# Nanobody variants against a quercetin dioxygenase-like cupin

The target was a quercetin dioxygenase-like cupin family protein from Burkholderiaceae.

Target sequence: MKSHFLDDETITDNAIHIPAIGLDLKVYIEPTATQGRATLIETYDAPGFGPPIHRHENETEVFHVLQGRYLFEVNGERKVVQAGETLTALVGTTHRFVNIDDETSRMLVLISPGFDATCFFSQLRDVMADGIPDPVTLARLGAKWHIEFLGPPLKVEQ

Starting nanobody, numbered sequentially along the chain: EVQLVESGGRLVRTGGSLRLSCAASGFFFGVLWIGWFRQAPGKEREVVAAIYIETDDTWHADFVKGRFTISRDNAKNTVYLQMNSLKPEDTAVYYCAAVKKLPTGEPELYWGQGTQVTVSS

In silico complex, binder last:
Amino acid sequence: MKSHFLDDETITDNAIHIPAIGLDLKVYIEPTATQGRATLIETYDAPGFGPPIHRHENETEVFHVLQGRYLFEVNGERKVVQAGETLTALVGTTHRFVNIDDETSRMLVLISPGFDATCFFSQLRDVMADGIPDPVTLARLGAKWHIEFLGPPLKVEQ
Amino acid sequence: EVQLVESGGRLVRTGGSLRLSCAASGFFFGVLWIGWFRQAPGKEREVVAAIYIETDDTWHADFVKGRFTISRDNAKNTVYLQMNSLKPEDTAVYYCAAVKKLPTGEPELYWGQGTQVTVSS
Repeated sequence: MKSHFLDDETITDNAIHIPAIGLDLKVYIEPTATQGRATLIETYDAPGFGPPIHRHENETEVFHVLQGRYLFEVNGERKVVQAGETLTALVGTTHRFVNIDDETSRMLVLISPGFDATCFFSQLRDVMADGIPDPVTLARLGAKWHIEFLGPPLKVEQ
Repeated sequence: EVQLVESGGRLVRTGGSLRLSCAASGFFFGVLWIGWFRQAPGKEREVVAAIYIETDDTWHADFVKGRFTISRDNAKNTVYLQMNSLKPEDTAVYYCAAVKKLPTGEPELYWGQGTQVTVSS
């Protein structure tokens, strides 16, 4: 590690696309850049989309909304989080979210300790190639990454 | 440890309905979800529907969406599969299974004995 400043090429277009959950993401900071202490990603979430409900066995995630509005569900409690606001999912916290705006919402996600987001989200993309897979397939992926998948994506119903 | 006993499988006509029951007993610690699987002759066992224990959220395979509904009665520790608009292709042994997380993080499945569903033309 020779520089304390990220160069522009480490931030450039390494987007990972997962249509099944309406997700595009960029990995800004890999674990190696922080000696395994943190990972930083940005997510672009399509209207009405979000991840399956899950919990990390080893990581805390900090969500800072840059644009739009999300409905978060954390340990069963729901809260709207909008641009400029921050929500923390401590390690072991069950969560999911959904973009409740009519346009793409964006947020930064700090993951601590460092998590190989590039590899994980590439594998998630592969298992989600034809939509949300069956729970056994998700559970097997989760086991590799110490993530428990606990339910489907959040639906916003009338 | 969690134990599962299925019931309700029988012969029904095409277009008919049937409800399967899965009585669960024993320790539920670490159980992530309970679901229904099926295995037709000469085919691999496949997931039909699941219900997540912590949230009561459900999942259904595309081939049964709109026809099958999983539900749970917590007072009776019983998981149900309501099967409507049955087709001959639904003929299979139906298994109830619980998925438990091992300390290593790998999932482990605990199976019931199975119940036969036969859909006649």

All structures and binding effects came from predicting and scoring the complexes, not from measurement.

## E106V

E106V, in the nanobody's CDR3, was predicted to impair binding relative to the starting design. The glutamate had only grazed target A143, and the mutant could not be placed reliably on the target. So marginal a contact did not explain the loss, and the starting design remained the current lead.

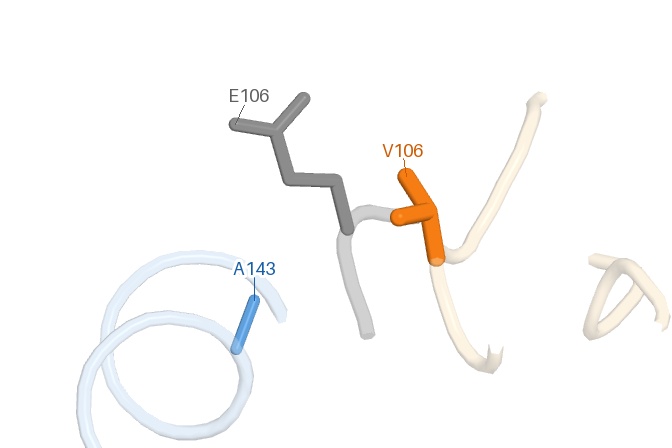
E106V laid onto the starting pose near target A143, with the old side chain gray, the new one orange and the target blue. Each close-up shows one of several predicted models, with close polar atoms joined by dashes; the description keeps to bonds found in a majority of the models.

## D57V and P107F

The mutant combining D57V in CDR2 with P107F in CDR3 was a poorer predicted binder and was dropped. Binder D57 had formed a salt bridge with target R96 and rested against P152, while binder P107 had lain on the target helix at A139 and R140. No dependable pose emerged for the mutant. Valine cannot form a salt bridge and phenylalanine may have crowded the helix, so either could have been responsible.

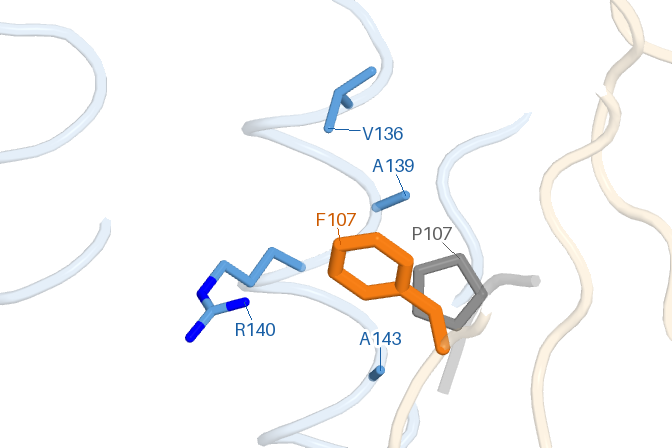
P107F beside target V136, A139, R140 and A143.

## E54N

E54N, in CDR2, was predicted to leave binding about the same and was not kept. The salt bridge to target R55 disappeared and asparagine found no lasting partner, while binder W59 gained a hydrogen bond to the backbone of target P133. Either the salt bridge contributed little or the new bond offset its loss.

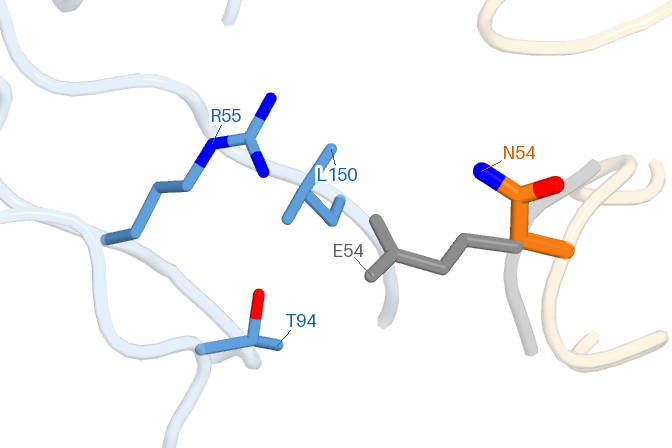
E54N with target R55, T94 and L150.

## W59K and T104S

Together, W59K in CDR2 and T104S in CDR3 were expected to reduce affinity sharply, and both were discarded. Binder W59 had covered target P133, D134 and P135, whereas binder T104 had no stable contact. The mutant's placement was uncertain. Losing the broad tryptophan ring seemed the likelier cause, although this pair alone could not establish that.

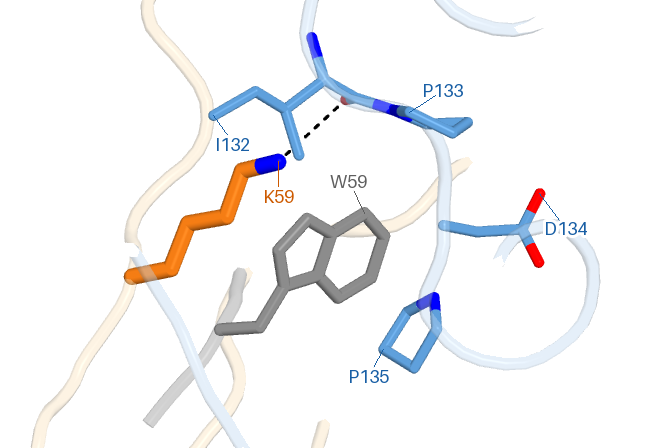
W59K beside target I132, P133, D134 and P135.

## Y52L and P107Q

With Y52L in CDR2 and P107Q in CDR3, the nanobody was predicted to bind far worse, so the current lead stood. Binder Y52 had lain against target P135, L150, G151 and P152, and binder P107 against A139 and R140. Leucine lacks a flat ring and glutamine is more polar than proline, so both patches may have suffered, but there was no trustworthy pose to show this.

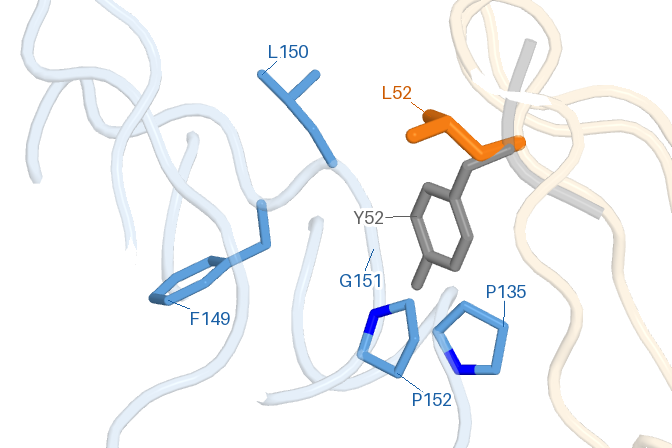
Y52L among target P135, F149, L150, G151 and P152.

## L32T and D57E

L32T in CDR1 and D57E in CDR2 were together predicted to boost binding greatly, and this mutant became the current lead. Binder E57 preserved the salt bridge to target R96 and the contact with P152, and also reached I53. Nearby, binder T55 settled against target L150, although binder K101 stopped packing against E148. Binder L32 had skimmed target E148 and L150, while T32 skimmed only E148.

Glutamate is one methylene longer than aspartate, which plausibly allowed extra packing without sacrificing the charge pair. Neither change was tested alone, however, so the credit belonged to the pair.

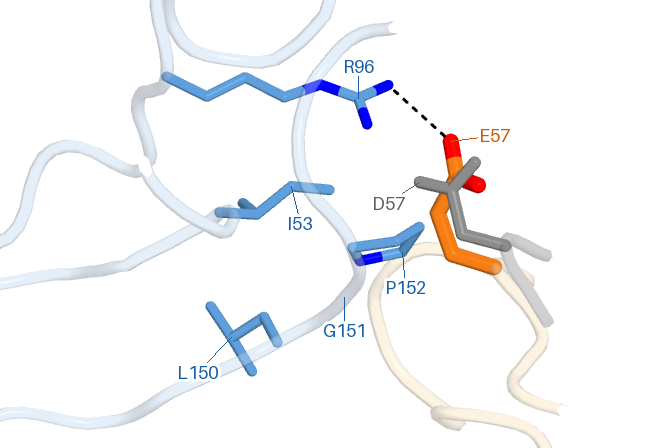
D57E with target I53, R96, L150, G151 and P152.

## W59K

On its own, W59K was predicted to diminish binding severely and was rejected. Tryptophan had pressed against target D134 and P135, but lysine merely brushed I132 and P133. Aromatic faces pack well against proline rings, and a flexible, charged chain apparently could not substitute, even with the acidic D134 nearby. This supported the suspicion raised by the earlier pairing with T104S.

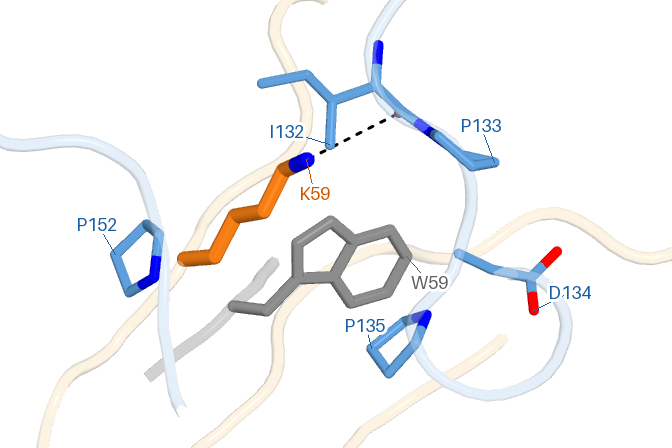
W59K near target I132, P133, D134, P135 and P152.

## Y52V

Y52V gave a poorer predicted binder than the current lead and was set aside. Tyrosine had spanned target P135, L150 and G151, whereas valine reached only L150. Binder F37, in the framework, also lost target V136, and binder T55 lost L150. The short, branched side chain probably could not bridge the target's helix and strand, which may have loosened neighboring contacts.

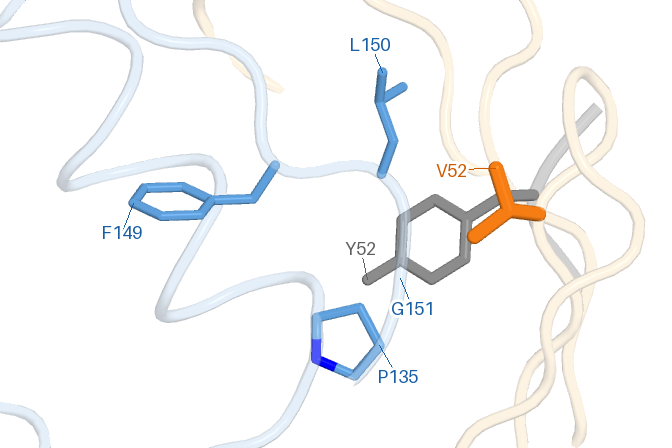
Y52V with target P135, F149, L150 and G151.

## W59Y

W59Y was expected to leave affinity essentially unchanged, and the current lead kept its tryptophan. Tyrosine lay against the same target residues, D134 and P135. Set beside the lysine result, this suggested that the position needed an aromatic face more than tryptophan in particular.

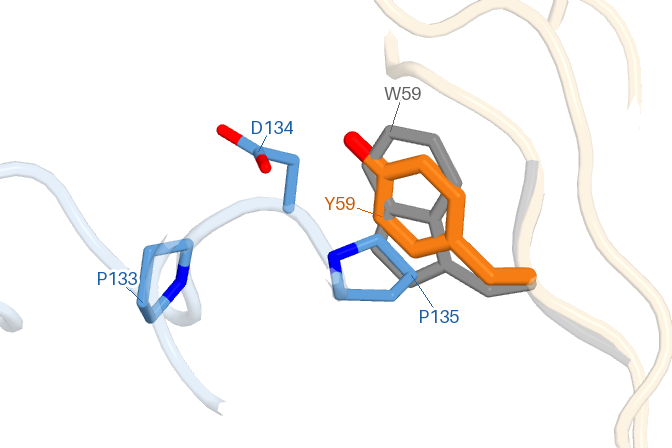
W59Y beside target P133, D134 and P135.

## E57Y

The binder change E57Y was predicted to impair binding greatly and was not retained. Tyrosine still touched target I53 and P152, and it both packed against and hydrogen-bonded to R96. However, the salt bridge was gone, as was the contact between binder T55 and target L150. A neutral ring seemed a poor replacement for a negative charge facing arginine, a reading also consistent with the earlier mutant containing D57V.

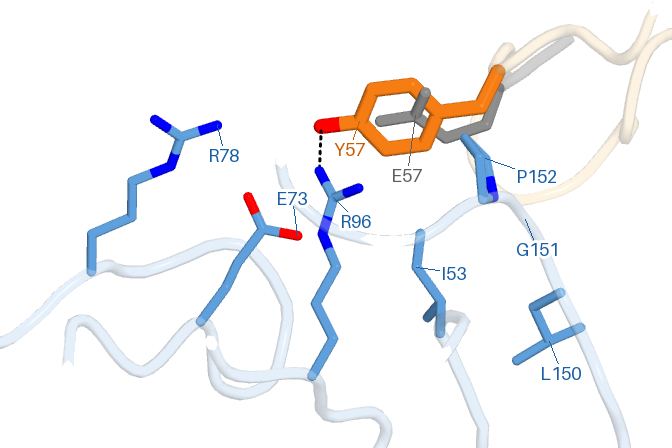
Binder E57Y amid target residues including I53, R96, L150 and P152.

## P107I

P107I was predicted to improve binding and joined L32T and D57E in the current lead. Like proline, isoleucine sat on target A139 and R140. The differences lay elsewhere: binder G105 gained a backbone-to-backbone hydrogen bond with target K144, binder K101 regained its packing against E148, and binder Y52 lost P135. Removing proline's backbone constraint may have let CDR3 settle along the helix while keeping a nonpolar contact.

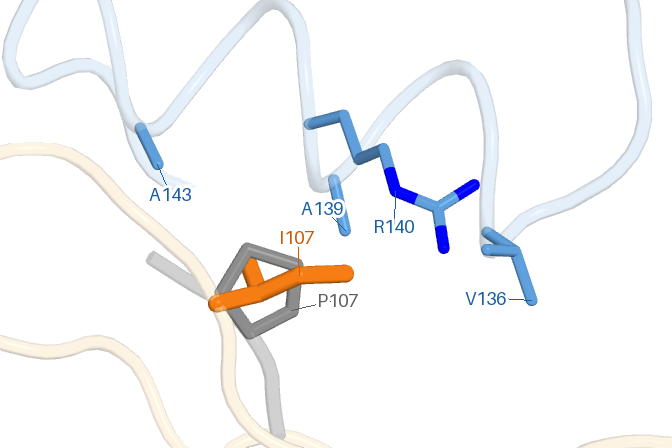
P107I against target V136, A139, R140 and A143.

## E106Y and I107P

Combining E106Y with the reversal I107P was expected to reduce affinity, and neither was carried forward. Binder Y106 made fuller contact with target A143 than glutamate had, and proline still met A139 and R140. Binder Y52 traded target F149 for P135, and binder K101 gained a salt bridge to E148, but the hydrogen bonds from binder G105 to K144 and binder E54 to T94 were lost. Restoring proline probably undid the preceding gain, though the tyrosine's own effect remained unknown.

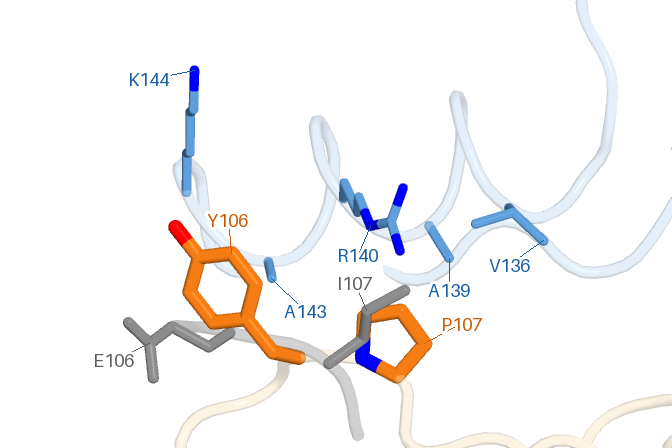
E106Y and I107P with target V136, A139, R140, A143 and K144.

## K101G and G105R

The CDR3 pair K101G and G105R was predicted to bind about as well as the current lead, which stayed in place. Binder K101 had formed a salt bridge with the target's E57 and also touched A143 and E148, all of which glycine gave up. Binder R105 leaned on target K144 and H146 in place of the backbone hydrogen bond, and binder T32 gained a hydrogen bond to E148. Gains and losses may have canceled, or these contacts may have mattered little.

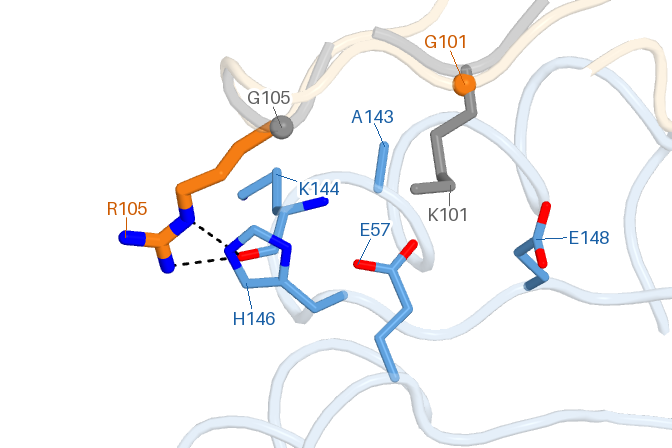
K101G and G105R with target E57, A143, K144, H146 and E148.

## T58Y

T58Y, in CDR2, was predicted to diminish binding and was dropped. Both side chains made only glancing contact with target P152, so the local contacts offered no explanation. Farther away, binder Y52 lost target F149 and binder G105 lost its bond to K144, while binder K101 gained a salt bridge to E148. The effect may therefore have been indirect.

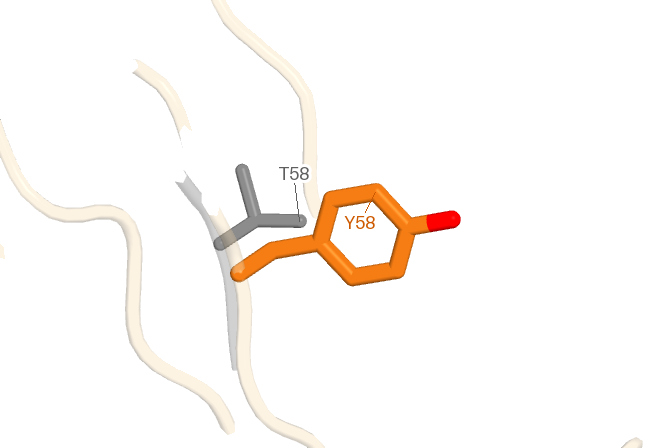
T58Y, with no target residue close enough to be drawn.

## Y52F

Predicted binding held steady with Y52F, and the change was not adopted. Phenylalanine reproduced tyrosine's contacts with target F149, L150 and G151. The hydroxyl thus appeared dispensable, whereas the valine mutant and, less directly, the leucine-containing pair pointed to a need for the ring.

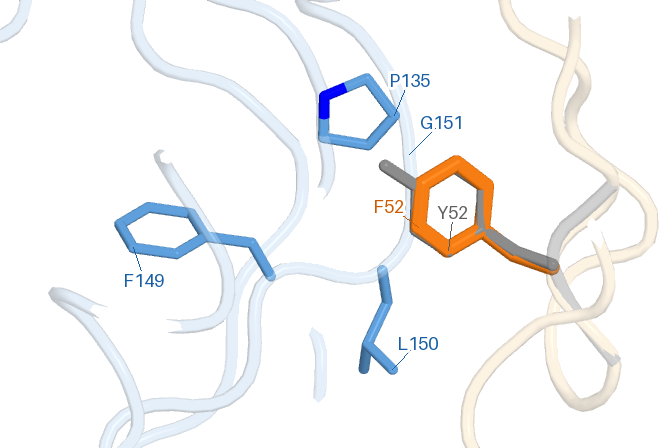
Y52F beside target P135, F149, L150 and G151.

## W33F

W33F, in CDR1, was expected to enhance affinity and was added to the current lead. Phenylalanine covered target P135 and V136 as tryptophan had, while binder Y52 lost its contact with F149. The smaller ring may have fitted this nonpolar part of the helix more comfortably, but the contacts alone did not account for the gain.

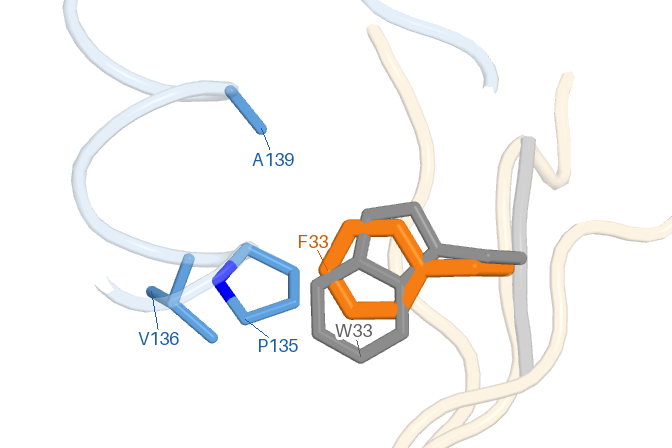
W33F against target P135, V136 and A139.

## I107Q

The I107Q mutant was predicted to bind worse, so isoleucine stayed. Glutamine hydrogen-bonded to the backbone of target A139 and lay against A139 and A143, but no longer against R140. Binder Y52 regained target P135 and binder K101 formed a salt bridge to E148, while binder G105 lost its bond to K144. Since glutamine also lacks proline's constraint, isoleucine's advantage probably depended on its nonpolar, branched shape too.

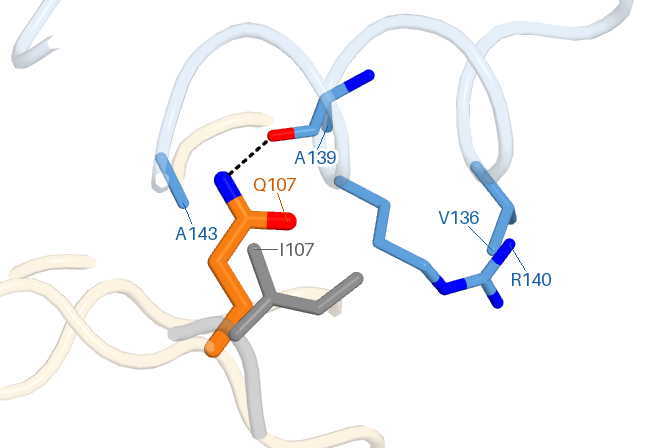
I107Q with target V136, A139, R140 and A143.

## The final design and what the target favored

The best design carried L32T, W33F, D57E and P107I. It was a far better predicted binder than the starting nanobody, with a confidently modeled interface.

Final sequence: EVQLVESGGRLVRTGGSLRLSCAASGFFFGVTFIGWFRQAPGKEREVVAAIYIETDETWHADFVKGRFTISRDNAKNTVYLQMNSLKPEDTAVYYCAAVKKLPTGEIELYWGQGTQVTVSS

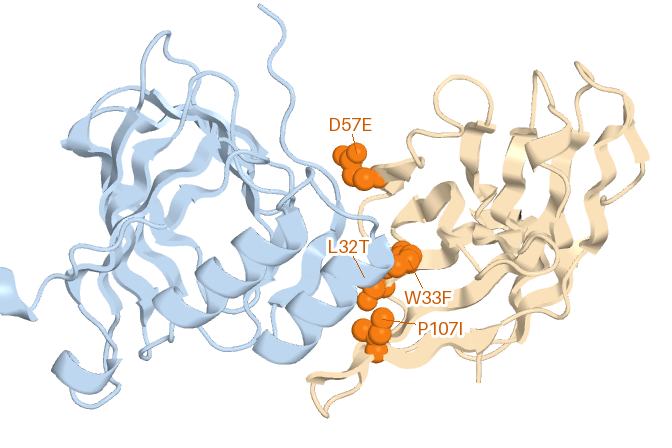
The final complex, with the target pale blue, the binder pale orange and the side chains that differ from the start as orange spheres.

The predictions favored aromatic side chains at three binder positions: phenylalanine at 33 against target P135 and V136, tryptophan or tyrosine at 59 against D134 and P135, and tyrosine or phenylalanine at 52 against L150 and G151. They also favored glutamate at binder position 57, facing target R96 and I53, in combination with threonine at 32. At binder position 107, isoleucine best suited the target helix at A139 and R140.

Salt bridges did not appear equally valuable. Those from binder E54 and K101 were lost with little predicted effect in mutants that gained other contacts, whereas both mutants without an acid at 57 fared worse. The predictions argued against removing that charge, replacing the rings at 52 or 59 with nonaromatic chains, or using proline or glutamine at 107. They also disfavored valine at 106 and tyrosine at 58, even though the original residues there scarcely met the target.